The target is thioredoxin from a Dehalococcoidia bacterium.

Target sequence: MEMIAEQDFDSEVLQSKSLVFACFVTRWCRSCYPTCLFADELEKAYHGRVKFVRVDVGEIPRLSAGYRIMAVPTILLFKDSQPVKRLLGFQDLQSLRRLLESVIERKAAQPEELDESPEA

Starting minibinder: GEPAATFVVLIKDENGNPIAEDPNSPHVEVSIDEDGSFTIRESPGLTDEQRRRLRRLALRLILRFIRRRRRRRR

All structures and binding effects here come from computer prediction, not laboratory measurement.

## Mutant 1

Problem: Could F7->Y + E29->K + L61->E weaken the interaction with the target?

Solution: Yes, predicted binding falls sharply, and the binder has no reliable placement. Its first-strand F7 originally rests on target L88 and G89, and its helix residue L61 also meets L88; E29 has no steady contact. Adding a hydroxyl and a charge at this greasy patch may be the cause. We keep the starting design.

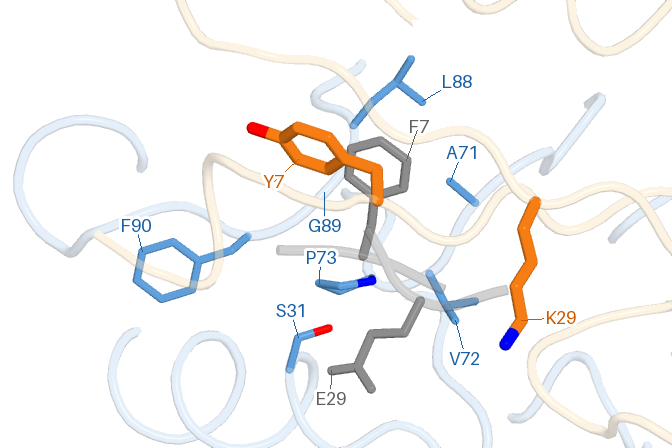
F7->Y and E29->K with target L88 and G89, showing old side chains in gray, new ones in orange and target residues in blue. The close-ups each come from a single predicted structure, whose polar contacts are dashed; some don't hold up in repeat predictions, and the text doesn't count them.

## Mutant 2

Problem: Could K12->F + N17->I + D22->V boost binding?

Solution: No, it is predicted to reduce binding greatly. In the binder's loop, F12 turns a glancing touch into packing on target M70. But position 17 keeps only P61 of its target partners P61 and R62, and position 22 loses its backbone hydrogen bond to target W28. The losses may outweigh the gain.

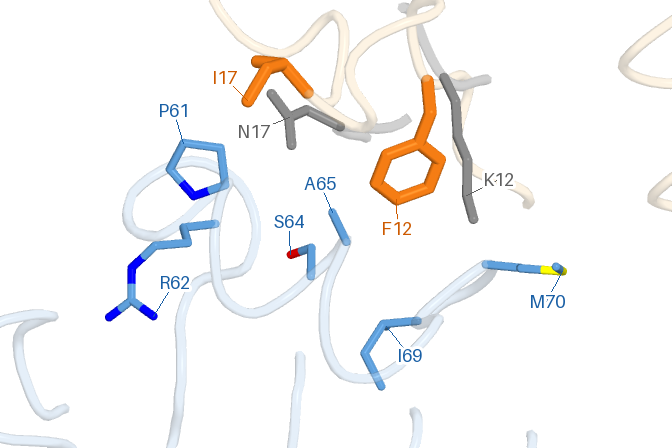
N17->I and K12->F with target P61, R62 and M70.

## Mutant 3

Problem: Is G16->L + E21->Y + L57->V worth pursuing for binding?

Solution: No, it is predicted to bind far worse. The contacts do not explain this: binder Y21 gains packing on target G58 and P61, and binder V57 still meets target M70. Perhaps the loop needs the flexibility of glycine at position 16.

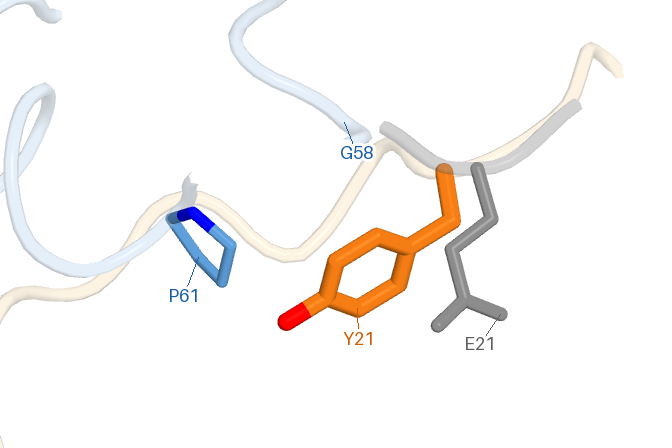
E21->Y with target G58 and P61.

## Mutant 4

Problem: How would T6->E + V8->I + L57->E change the interaction?

Solution: It is not expected to change it. Binder I8 adds packing on target V72, while position 6 leaves target S31, position 57 nearly leaves M70, and binder D22 loses its bond to W28. Binder positions 6 and 8 keep their backbone bonds to target F90 and V72, which may matter more. The start remains the best design so far.

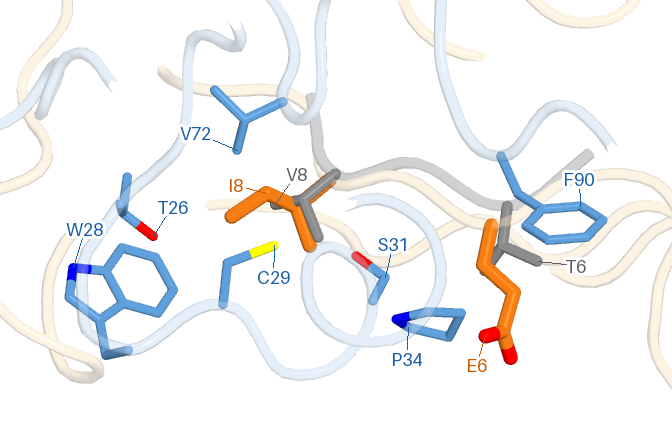
V8->I and T6->E with target W28, S31, V72 and F90.

## Mutant 5

Problem: Would I regret ordering V8->T + N17->I + E21->K?

Solution: No, predicted binding improves. Binder T8 gives up valine's packing on target C29 but stays against W28, and its hydroxyl allows a hydrogen bond to S31. Binder I17 meets target P61 and R62, as asparagine does, and K21 remains peripheral. The new bond may help, though no change is tested alone. This becomes the best design so far.

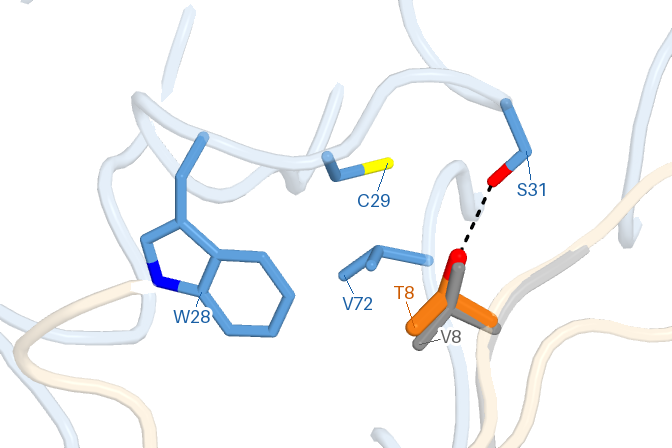
V8->T with target W28, C29, S31 and V72.

## Mutant 6

Problem: True or false: A20->Q + H27->S + R41->H strengthens binding.

Solution: False; predicted binding is much weaker. Binder position 20 loses its backbone bond to target W28, and the short serine at 27 gives up histidine's packing on that tryptophan. Removing binder R41's positive charge from beside target R30 does not compensate. The hold on W28 appears important.

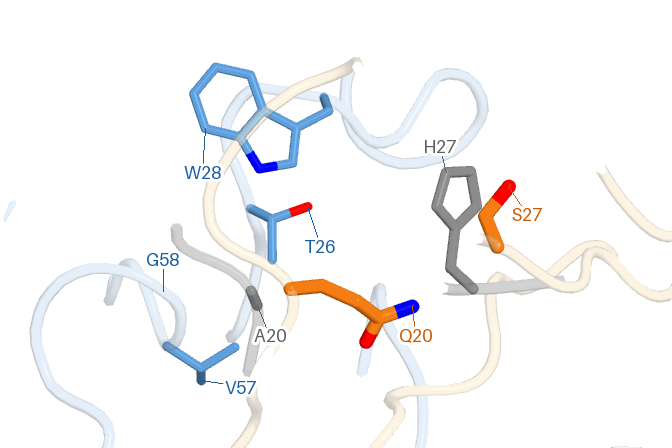
A20->Q and H27->S with target T26, W28, V57 and G58.

## Mutant 7

Problem: Could V9->A + P18->G + A20->L weaken the interaction?

Solution: Yes, it is predicted to weaken it a great deal. Binder P18 packs on target V57, P61 and A65, and glycine loses all of that. Binder position 9 remains marginal, and L20 keeps the bond to target W28. Losing proline's surface and rigidity is a plausible cause, although leucine's bulk may contribute.

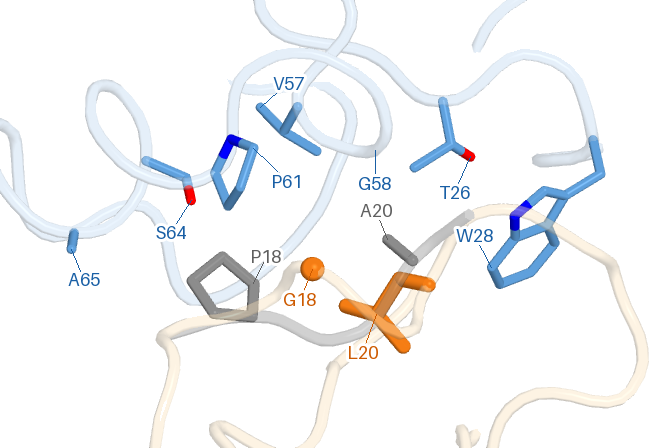
A20->L and P18->G with target W28, V57, P61 and A65.

## Mutant 8

Problem: Could L57->A + R64->Q + R69->F boost binding?

Solution: No, modelled binding stays level. These binder helix changes remove position 57's packing on target M70, while 64 and 69 have no steady contact before or after. That packing seems dispensable. Mutant 5 remains the best design so far.

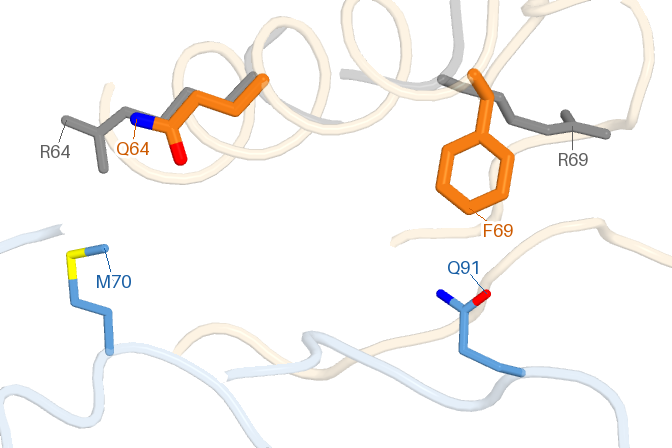
R64->Q and R69->F with target M70 and Q91.

## Mutant 9

Problem: Is A5->N + T6->Q + E29->F worth pursuing?

Solution: Yes, it is predicted to bind better. Where binder A5 only brushes target F90, N5 hydrogen-bonds to the backbone of L88 and F90 and packs on G89. Binder Q6 preserves the backbone bond to F90. On the binder's second strand, F29 packs on target R30, which glutamate only grazes; aromatic rings often suit arginine. Either gain could be responsible, and binder T8's bond to target S31 disappears, so it seems inessential. This is now the best design so far.

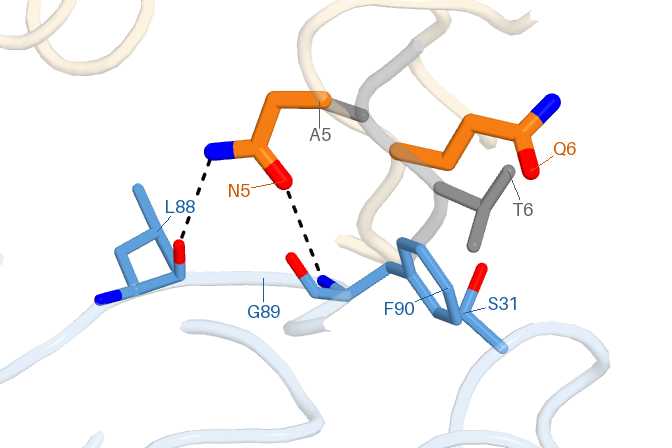
T6->Q and A5->N with target L88, G89 and F90.

## Mutant 10

Problem: How would A20->G + D22->E + L57->Y change the interaction?

Solution: Predicted binding stays about the same. Binder positions 20 and 22 both keep their backbone bonds to target W28, suggesting the loop holds its shape. Binder position 57 loses target M70, again at no evident cost. We stay with mutant 9.

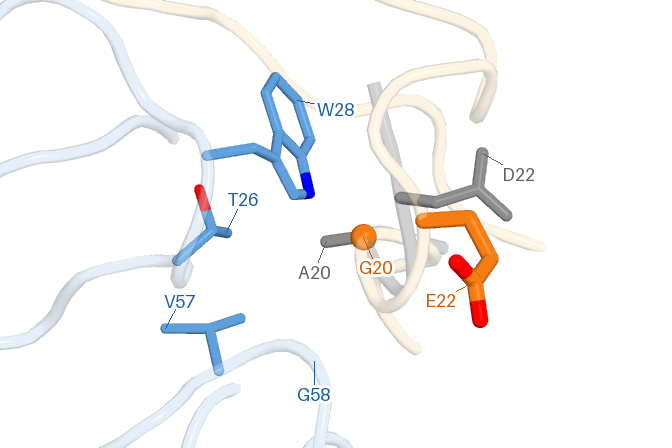
A20->G and D22->E with target W28, V57 and G58.

## Mutant 11

Problem: Would I regret ordering A4->I + R41->E + F65->E?

Solution: Not really; predicted binding is unchanged. None of the original residues has a steady contact. Now E41, on the binder's third strand, forms a salt bridge with target R30, and binder E65 packs on target L88. Such exposed contacts may gain little over contact with water.

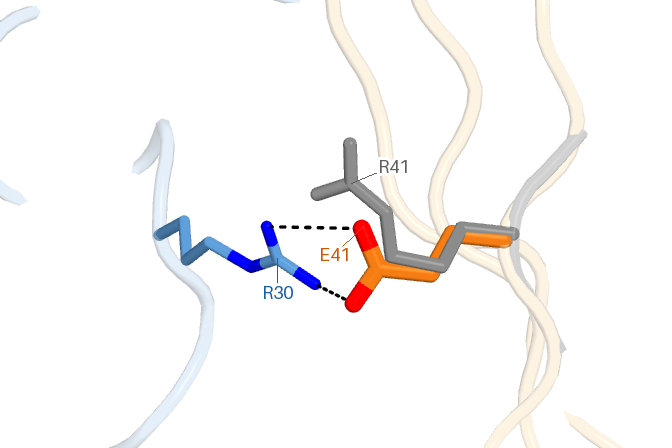
R41->E with target R30.

## Mutant 12

Problem: True or false: F7->N + P23->M + F29->M strengthens binding.

Solution: False; predicted binding collapses, leaving no dependable arrangement of the complex. The binder gives up the rings that rest on target L88 and G89 (F7), W28 (P23) and R30 (F29). As in mutant 1, a more polar position 7 is a suspect, but it does not change alone.

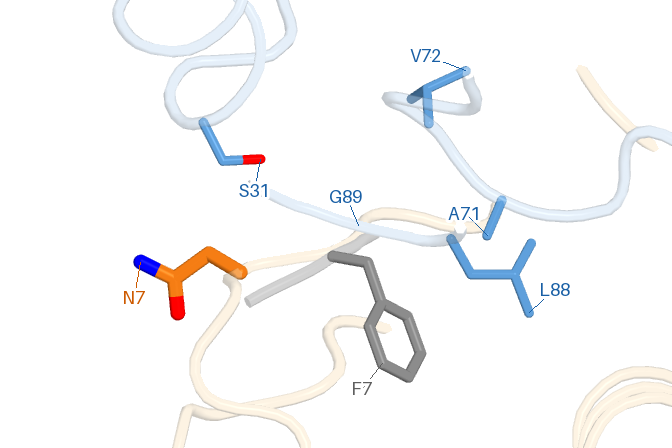
F7->N with target V72, L88 and G89.

## Mutant 13

Problem: Could R41->E + L57->T + R68->L weaken the interaction?

Solution: Unlikely; it is expected to stay similar. Binder E41 again pairs with target R30, and T57 still packs on target M70, while helix position 68 loses its salt bridge with target D115. The bridges may offset each other, or both may count for little.

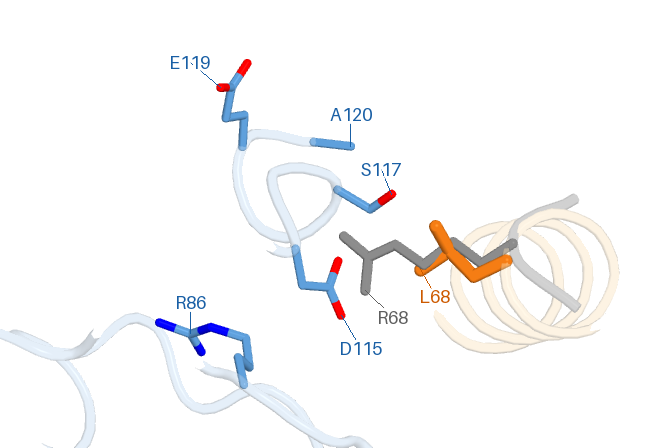
R68->L with target D115 and S117.

## Mutant 14

Problem: Could N5->I + F7->D + I17->A boost binding?

Solution: No, predicted binding drops drastically, and no convincing complex emerges. Isoleucine cannot make binder N5's side-chain hydrogen bonds, aspartate brings charge to the site facing target L88, and alanine offers target P61 and R62 less surface. Each could hurt, but position 7 is common to all the mutants so far that lose their placement.

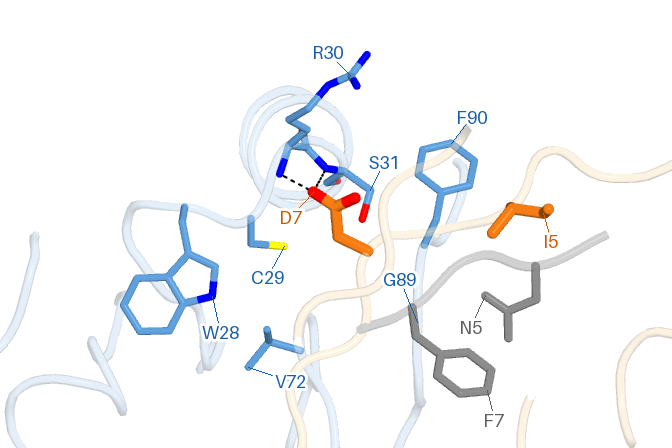
F7->D and N5->I with target V72, G89 and F90.

## Mutant 15

Problem: Is N15->D + R60->M + F65->E worth pursuing?

Solution: Not for binding, which is predicted to be unchanged. Binder M60 packs on target M70, which arginine only skims, while D15 stays clear of the target and E65 just brushes target L88. Helix contact with M70 again seems to matter little.

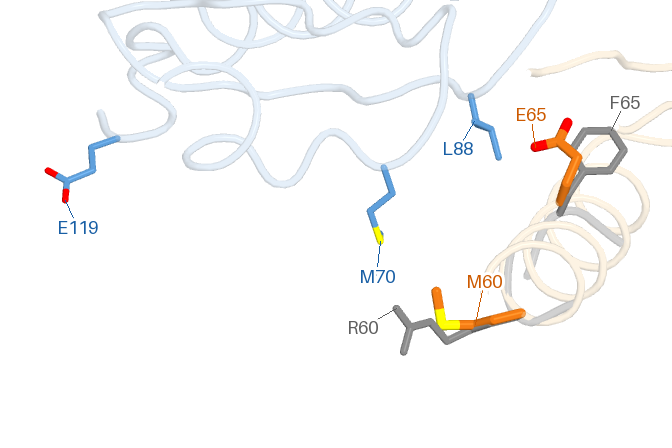
R60->M and F65->E with target M70 and L88.

## Mutant 16

Problem: How would Q6->Y + K21->G + F29->M change the interaction?

Solution: It is predicted to leave it much as it is. Binder Y6 keeps the backbone bond to target F90 and adds packing on S31 and F90, G21 stays peripheral, and T8 regains its bond to S31. Binder position 29 loses target R30, so that contact appears minor or replaceable.

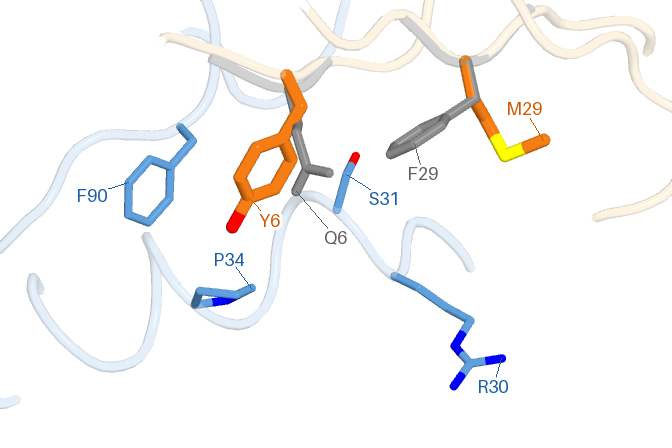
Q6->Y and F29->M with target R30, S31 and F90.

## Mutant 17

Problem: Would I regret ordering A20->L + L61->N + R64->H?

Solution: Probably; predicted binding gets much worse. Binder L20 trades its bond to target W28 for packing on V57 and G58, while binder D22 loses W28 and P18 loses target P61. This suggests a displaced loop. Binder N61 still meets target L88, but as a polar partner that may suit it poorly, and H64's new contact with target E116 brings no rescue.

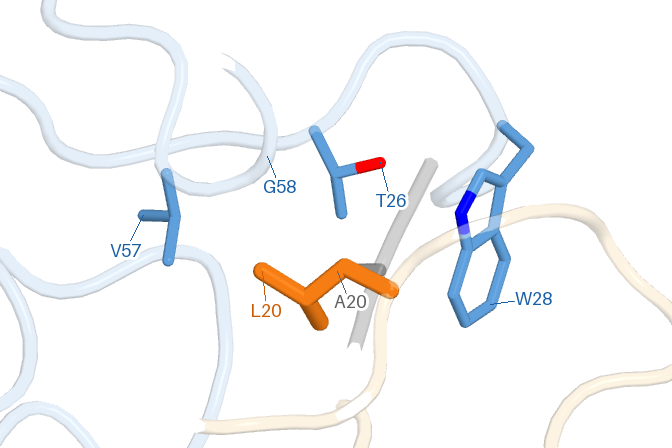
A20->L with target W28, V57 and G58.

## Mutant 18

Problem: True or false: A4->V + R64->Q + R68->K strengthens binding.

Solution: False; predicted binding is essentially unchanged. Binder positions 4 and 64 have no steady contact either way. K68 loses arginine's salt bridge with target D115 and only grazes R86 and L87, so the bridge looks optional.

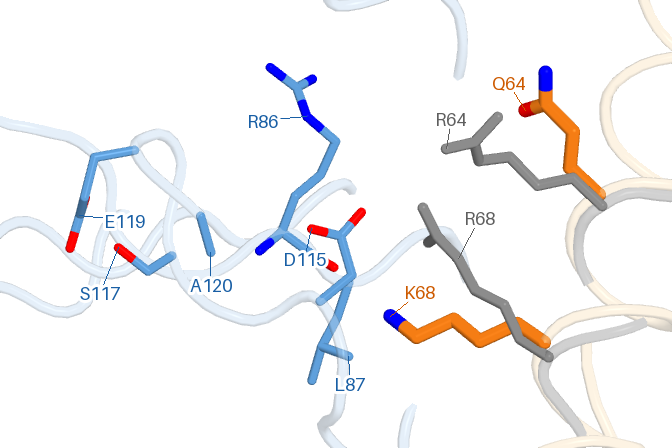
R68->K and R64->Q with target R86, L87 and D115.

## What this target wants

The best design overall is mutant 9, which carries A5->N + T6->Q + V8->T + N17->I + E21->K + E29->F. It is predicted to bind better than the start, with a confidently modelled interface.

Final sequence: GEPANQFTVLIKDENGIPIAKDPNSPHVFVSIDEDGSFTIRESPGLTDEQRRRLRRLALRLILRFIRRRRRRRR

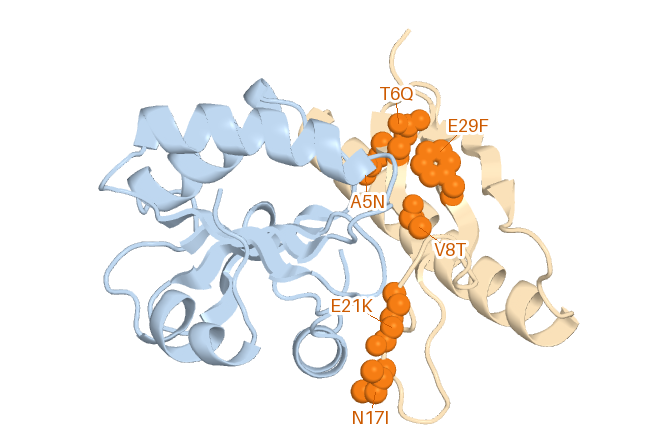
The whole final complex, with the target pale blue, the binder pale orange and side chains that differ from the start as orange spheres.

The predictions favor a first strand whose positions 6, 8 and 10 form backbone bonds to target F90, V72 and M70. Position 6 accepts varied side chains. At 8 they favor threonine or a similar branched residue against target W28, and at 5 an asparagine that reaches the target backbone. Binder F7 and L61 are best kept hydrophobic against target L88, since every mutant making either more polar fares far worse.

In the binder's loop, they favor isoleucine at 17 and proline at 18 against the target surface around P61. Target W28 is best surrounded by binder L10, P23 and H27, with backbone bonds from positions 20 and 22. Position 20 appears to need a small residue: alanine and glycine serve, whereas leucine and glutamine occur only in much poorer mutants.

These preferences are inferred from changes made in groups. Extra salt bridges and helix packing on target M70 bring no predicted gain, and the predictions argue most strongly against putting polar groups at binder position 7 or disturbing the loop beside target W28.